The target is an ABM domain-containing protein from Bacillales. The binder, a nanobody (VHH), sits on a site where β-strands run beside helices, offering both exposed backbone and hydrophobic side chains.

Target sequence: MNKFGLYTKFTTHEGRRDELAGMLLEAAQGMASVEGCDVYAINIPDEDPTGVWVTEVWNDSSAHQASLSLEEAKSLIQKARPLIAGIEQIKLTTLGGKGI

Starting nanobody: DVQLVESGGGLVQPGGSLRLSCAASGFTSSILAMSWFRQAPGKEREFIGAIILFYGMTYYADSEKGRFTISRDNSKNTLYLQMNSLRPEDTAVYYCAASKRWSFDMEAVVNYWGQGTLVTVSS

Folding the sequences together gives this model.
């Protein structure tokens, strides 16, 4: 069954990458209790000191949207906002694979 | 086709308030942000602020002093700019914009522009 995939690149202000990555890693620990999320991985590129990539797989886009309404997500968004200088996203149909 | 139509411009007295609207149509899932810009006569277009649609985050230009507020009505696919404590210096054509990316250099990433709506603040 096809799922909703999402790649998000957050570009941070200079010197703030590790701070944002830490916030996102903390949020990822809470994802075990979030229904409909199969993958929530936080990545940093080998040679981009301001980029943080998030790999996500959800049952459907509605499950992802519902997660953004949670108080924990709202709190994260508020704290992360001043660190972020750019956002790019690729929305995907996830066909399957190991770990899903 | 993505289309952006601004409305709500007009003549207002100094100290007054005005709410601009931007009706959006033809959006695809690839649109990430909407924003407001303005251009006063004889000046370069300047960024006012943006909202990241997916996250609801708002960003404002450093020159903005808390008089303007961006909000969005998802049910109507409409972006708003609430302007308070208006001054003659706020006289400009106000533009709605949409983009597939967001960046602090927002004008460089704009994909779609509205036609603009004129705001005149009388002296």
């Amino acid at each position: 069954m096809n799922k909703f995939g999402l790649y998000t690149k957050f570009t941070t202000h200079e010197g703030r990458r590790d701070e944002l990555a830490g916030m996102l890693l903390e949020a990822a620990q809470g994802m075990a209790s979030v229904e409909g999320c199969d993958v929530y991985a936080i990545n940093i590129p080998d040679e981009d000191p301001t980029g943080v990539w998030v790999t996500e797989v959800w049952n459907d886009s509605s499950a992802h949207q519902a997660s953004l309404s949670l108080e924990e997500a709202k709190s994260l968004i508020q704290k992360a906002r001043p660190l972020i200088a750019g956002i790019e996203q690729i929305k995907l149909t996830t066909l399957g694979g190991k770990g899903i | 086709d993505v289309q952006l139509v601004e409305s709500g411009g007009g003549l207002v007295q100094p100290g007054g308030s005005l709410r601009l609207s931007c009706a959006a149509s033809g959006f695809t899932s690839s649109i990430l942000a909407m924003s407001w810009f303005r251009q006063a006569p004889g000046k370069e277009r300047e960024f006012i602020g943006a909202i990241i649609l997916f996250y609801g985050m708002t960003y404002y230009a450093d020159s903005e002093k808390g008089r303007f507020t961006i909000s969005r009505d998802n049910s109507k696919n409409t972006l708003y700019l609430q302007m308070n404590s208006l001054r003659p210096e706020d006289t400009a054509v106000y533009y709605c914009a949409a983009s597939k990316r967001w960046s602090f250099d927002m004008e460089a990433v704009v994909n779609y522009w509205g036609q603009g709506t004129l705001v005149t603040v009388s002296s």

Numbering is sequential along each chain, with no antibody scheme. At the start, the binder's CDR2 lies against target F10, L68, I77 and R81, CDR3 follows the target strand from A85 to E88, and CDR1 meets target I87, Q89 and K91. Nothing here is measured: the structures are predicted, and every effect on binding is inferred from a computed score of the interface.

## Design 1: position 55

The starting nanobody is the first running best, and this design changes Y to F at position 55 in CDR2. The tyrosine rests against target F10, L68, I77 and I87 and hydrogen-bonds to Q89. The change is predicted to impair binding. No reliable pose emerges, but losing the hydroxyl that can bond to Q89 is a plausible cause.

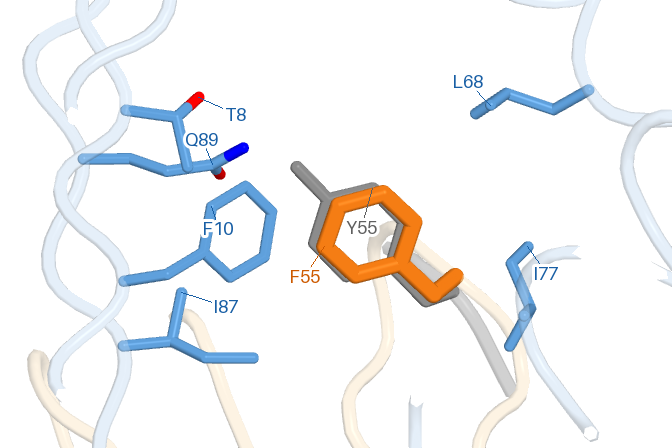
Y to F at position 55, with the old side chain gray, the new one orange, and target residues including F10, L68 and Q89 blue. Each close-up shows one of several predicted models, with close polar atoms joined by dashes; the text follows the consensus of the predictions, so the two can differ.

## Design 2: positions 54 and 55

Here F to L at position 54 accompanies Y to F at position 55. Binder F54 contacts target L6, H64, Q89 and K91, beside the patch that Y55 covers. The pair scores far below the running best and cannot be placed with confidence. Leucine seems to add to the cost of F55, though it is not tested alone.

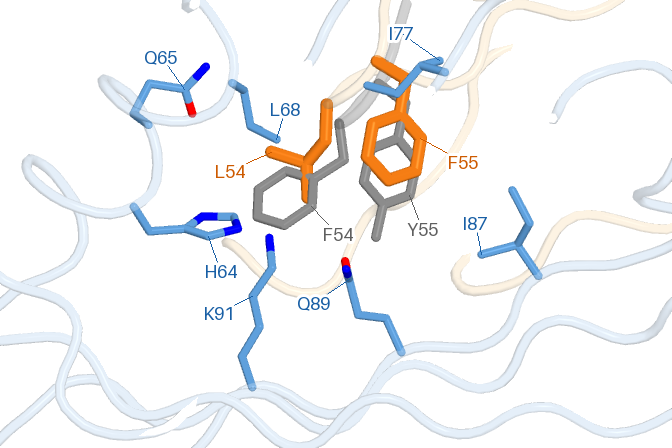
F to L at position 54 and Y to F at position 55, near target H64, L68 and Q89.

## Design 3: position 55

Changing Y to Q at position 55 replaces the ring on target F10, L68, I77 and I87 with a flexible amide. The modelled interaction gets much weaker, and the pose is uncertain. Glutamine can still hydrogen-bond, but it probably covers this hydrophobic patch poorly.

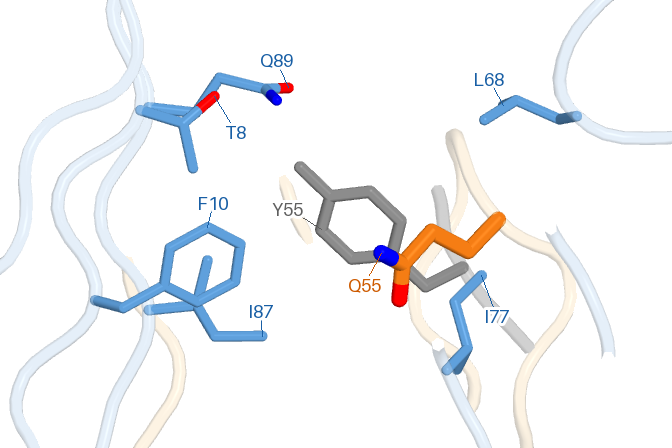
Y to Q at position 55, among target F10, L68, I77 and Q89.

## Design 4: position 52

Binder I52 in CDR2 leans on target I87, and the change is I to L at position 52. This design is far inferior by the score, with no dependable pose. Since the two residues are isomers, shape likely matters, perhaps isoleucine's branch next to the backbone.

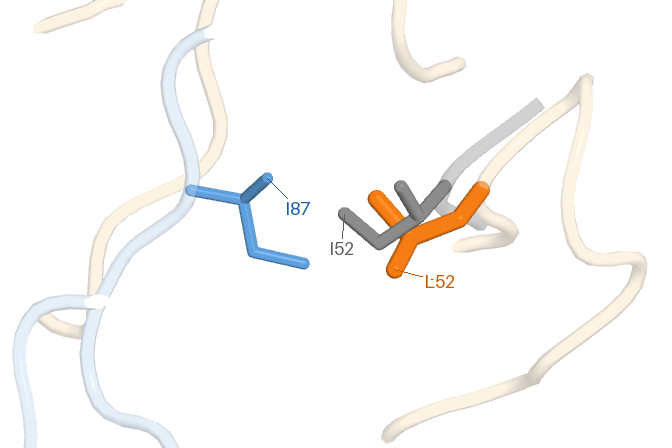
I to L at position 52, beside target I87.

## Design 5: position 102

In CDR3, the change is W to Y at position 102. The tryptophan lies along target I84, A85, G86 and I87, and its backbone hydrogen-bonds to that of I87. The change is predicted to improve binding, making this the running best. Y102 keeps the backbone bond and contacts G86 and I87, so the smaller ring may fit the strand more comfortably.

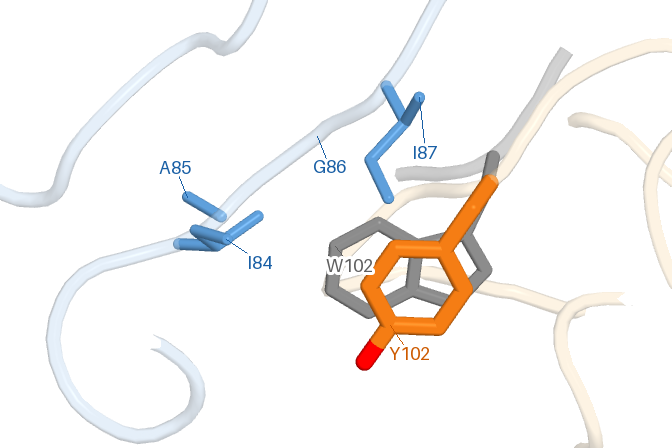
W to Y at position 102, along target I84 to I87.

## Design 6: position 102

Changing Y to H at position 102 gives a smaller, more polar ring where tyrosine meets target G86 and I87. The design scores far below the running best. Its contacts are uncertain, but histidine may offer too little nonpolar surface.

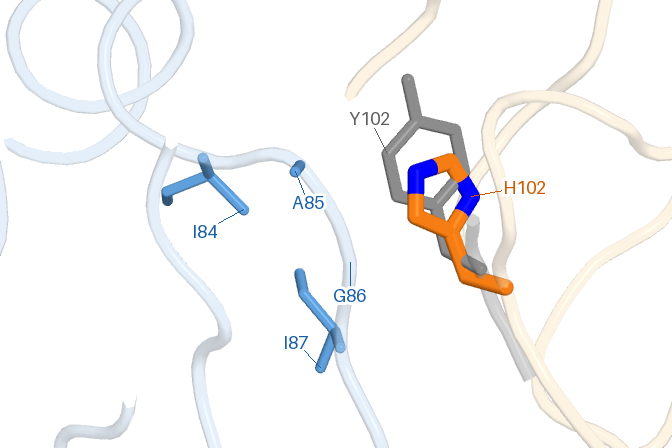
Y to H at position 102, beside target G86 and I87.

## Design 7: position 102

With Y to R at position 102, a long, charged chain replaces the ring on target G86 and I87. This is predicted to diminish binding sharply, and no trustworthy pose results. A charge is probably hard to accommodate among these nonpolar residues.

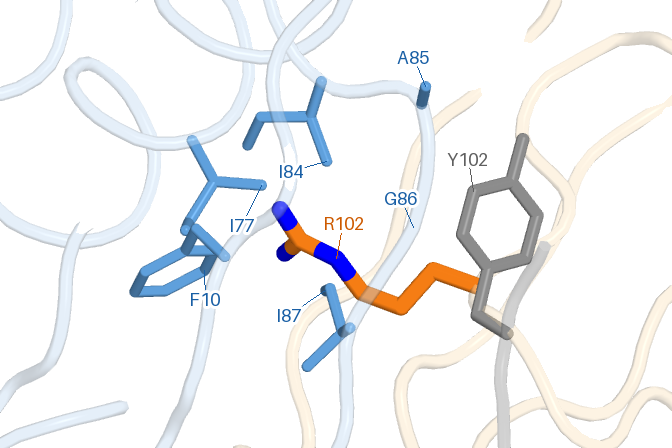
Y to R at position 102, with target F10, I77 and I84 to I87.

## Design 8: position 102

Next is Y to Q at position 102, trading the ring against target G86 and I87 for a neutral amide. The modelled interaction gets far weaker, without a settled pose. Since a neutral chain also fares badly, the missing ring is a likely cause.

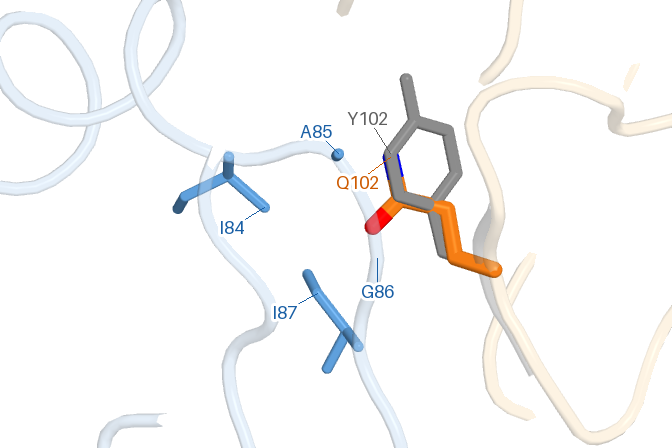
Y to Q at position 102, overlaid on the earlier pose beside target I84 to I87.

## Design 9: position 52

Changing I to M at position 52 makes the side chain on target I87 longer and unbranched. The design is far inferior by the score and has no reliable placement. As with leucine, hydrophobicity alone appears insufficient without isoleucine's shape.

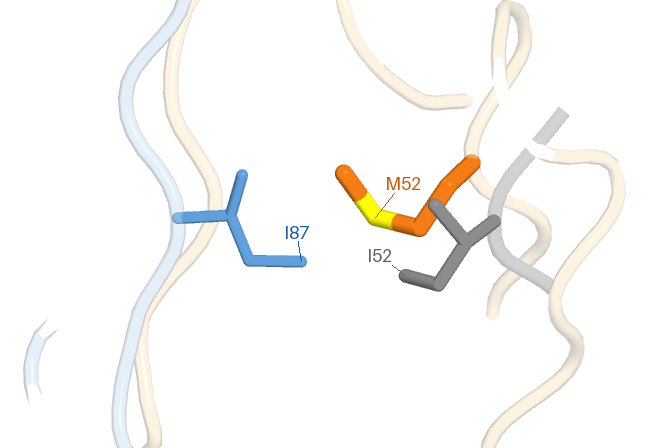
I to M at position 52, next to target I87.

## Design 10: position 103

Binder S103 only grazes target A85 and G86, and this design changes S to P at position 103. It is predicted to impair binding severely. The pose is unresolved, but proline restricts the backbone and may disturb the hydrogen bonds that binder residues 102 and 104 make to the strand.

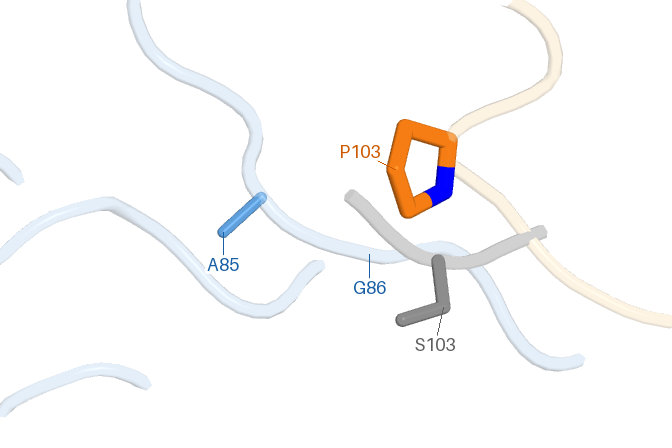
S to P at position 103, near target A85 and G86.

## Design 11: position 55

The change Y to F at position 55 returns, now with Y102 in place. In this running best, Y55 contacts target F10, L68 and I77 but shows no bond to Q89. The design scores about level and is not kept. F55 holds those contacts and adds I87. Having no hydrogen bond to lose may explain the difference from design 1.

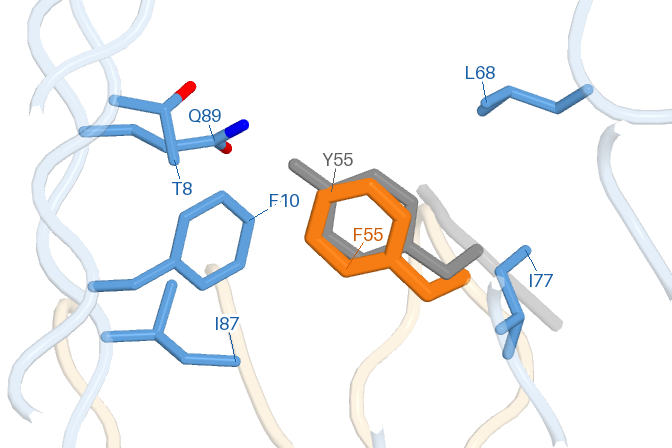
Y to F at position 55, among target F10, L68, I77 and I87.

## Design 12: position 29

In CDR1, S to Y at position 29 enlarges a residue whose backbone hydrogen-bonds to target K91. Predicted binding is essentially unchanged, so serine stays. Y29 keeps the bond and also rests against K91, an extra contact that apparently contributes little.

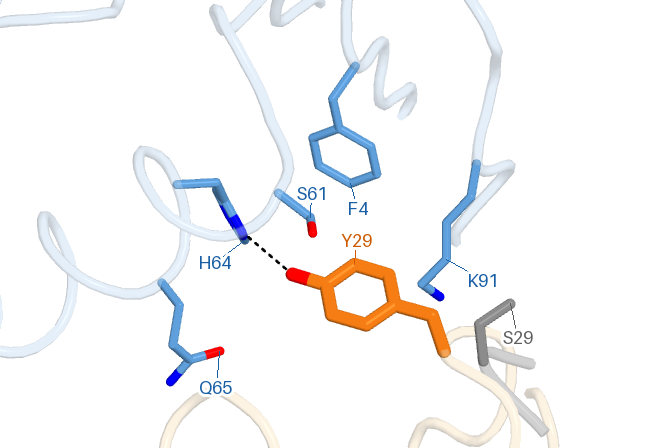
S to Y at position 29, near target F4, H64 and K91.

## Design 13: position 54

Changing F to S at position 54 removes the ring touching target L6, H64, Q89 and K91. The design is superior by the score and becomes the running best. S54 merely brushes target Q65 and L68, so its contacts do not explain the gain. Possibly a bulky hydrophobic residue here hinders the seating of CDR2.

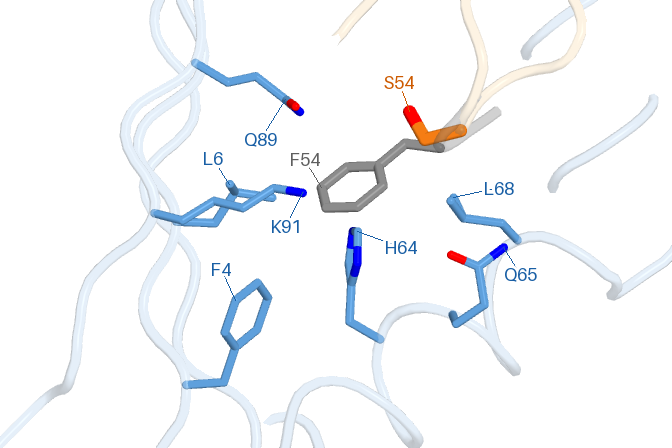
F to S at position 54, with target H64, Q65, L68 and Q89.

## Design 14: position 55

Binder Y55 now touches target F10, L68, I77 and I87 and again bonds to Q89. Changing Y to I at position 55 is predicted to diminish binding greatly. No convincing pose is found, but the patch seems to need an aromatic ring's reach and flat face as well as hydrophobicity.

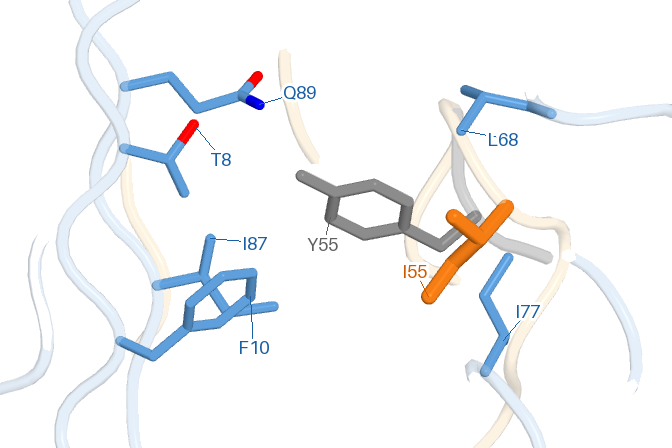
Y to I at position 55, overlaid on the earlier pose near target F10, L68 and I77.

## Design 15: positions 101 and 104

Two CDR3 changes come together: R to T at position 101 and F to T at position 104. R101 contacts target E88 and forms a salt bridge with it, while F104 pairs backbone to backbone with target A85. The modelled interaction gets stronger, and both changes enter the running best.

T101 barely reaches target I87 and E88, while T104 keeps the backbone bond and settles against A85. Threonine favors extended backbones, which may help the loop follow the strand, but neither change can be credited alone.

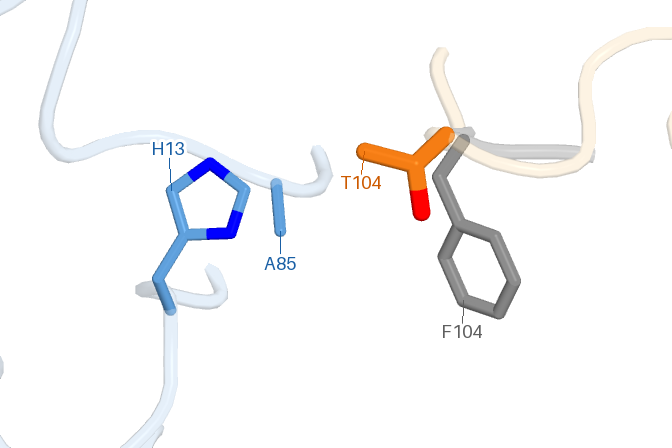
F to T at position 104, with target H13 and A85.

## Design 16: position 59

Binder Y59 in CDR2 lies against target R81 and hydrogen-bonds to its backbone. With Y to F at position 59, the score hardly moves, and tyrosine is retained. F59 contacts R81 and I84, while the bonds to R81 from both position 59 and binder T58 disappear. Added nonpolar contact may offset their loss.

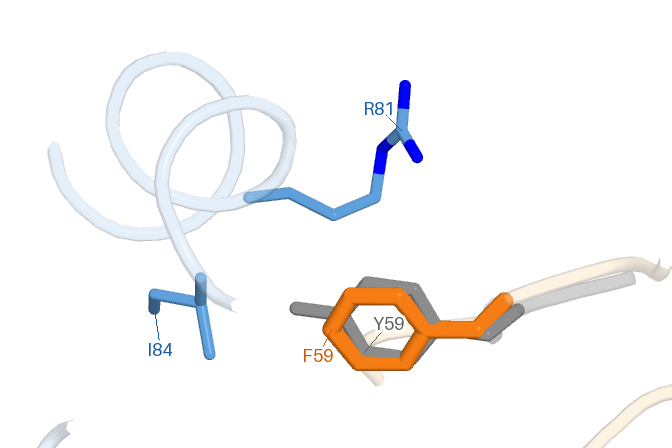
Y to F at position 59, beside target R81 and I84.

## Design 17: position 102

Changing Y to W at position 102 restores the starting residue where tyrosine now covers target A85, G86 and I87. The design scores far below the running best.

W102 keeps the backbone bond to I87 and adds contact with I84. Binder S54 gains a backbone hydrogen bond to target Q65, and T101 gains contact with target E88. However, binder I52 loses I87, M57 loses I84, and Y59 loses its bond to R81. The larger ring seems to shift CDR2 out of its preferred seat.

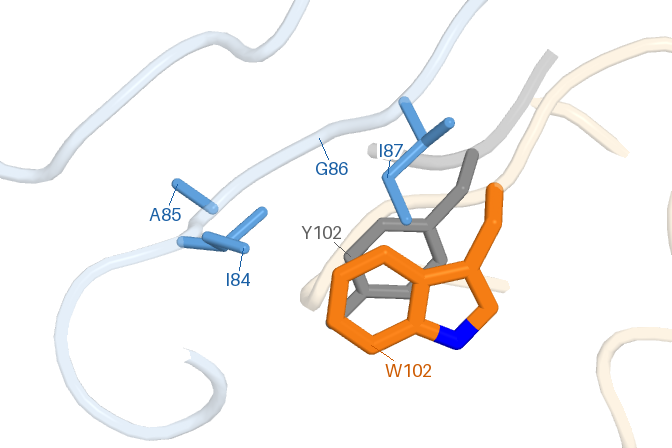
Y to W at position 102, along target I84 to I87.

## Design 18: position 54

The change S to N at position 54 lengthens a residue that only skims target Q65 and L68. The modelled interaction stays about as strong, and serine remains. N54 hydrogen-bonds to target Q89, perhaps gaining no more than it gives up in bonds to water.

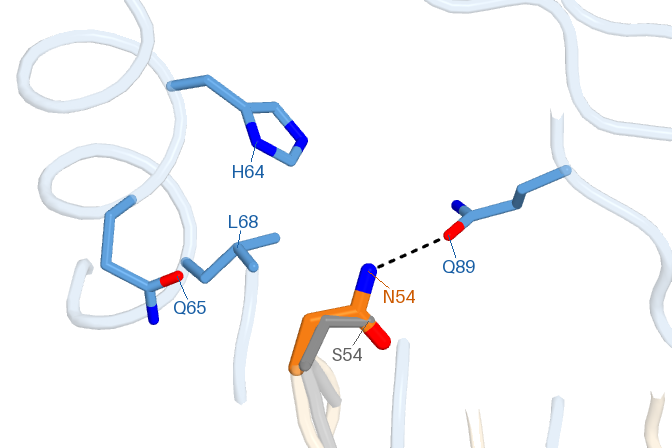
S to N at position 54, near target Q65, L68 and Q89.

## Design 19: position 102

With Y to L at position 102, an aliphatic chain replaces the ring over target A85, G86 and I87. This is predicted to impair binding heavily, leaving the pose in doubt. Leucine probably cannot lie across the strand as a flat ring does.

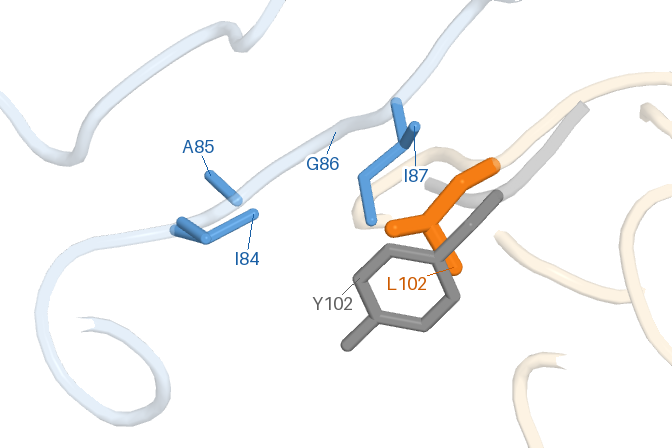
Y to L at position 102, overlaid on the earlier pose beside target I84 to I87.

## What the predictions favor

Design 15 is the best overall, scoring far above the start with a confidently predicted interface. It carries F to S at position 54, R to T at position 101, W to Y at position 102 and F to T at position 104.

Final nanobody: DVQLVESGGGLVQPGGSLRLSCAASGFTSSILAMSWFRQAPGKEREFIGAIILSYGMTYYADSEKGRFTISRDNSKNTLYLQMNSLRPEDTAVYYCAASKTYSTDMEAVVNYWGQGTLVTVSS

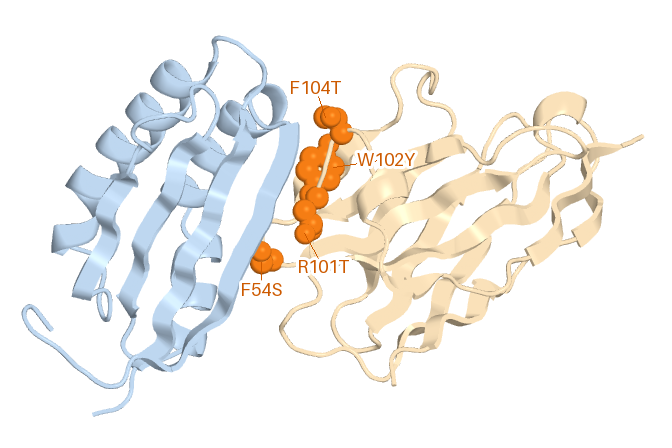
The final complex, with the target pale blue, the binder pale orange and side chains that differ from the start as orange spheres.

The predictions favor a binder that pairs its CDR3 backbone at positions 102 and 104 with target I87 and A85, and surrounds target I87 with L32, I52, Y55 and Y102. Binder M57, T58 and Y59 extend the interface to target R81.

Position 102 does best with tyrosine, ahead of the larger tryptophan and far ahead of histidine, arginine, glutamine and leucine. Position 55 calls for an aromatic ring on target F10, L68 and I77, with tyrosine safer than phenylalanine, and position 52 prefers isoleucine even to close relatives. Small polar residues suit position 54, and threonines at 101 and 104 are favored as a pair, despite the lost salt bridge. Position 29 accepts serine or tyrosine, and position 59 tyrosine or phenylalanine. The predictions argue against proline at 103, hydrophobic bulk at 54, and giving up the ring at either 55 or 102.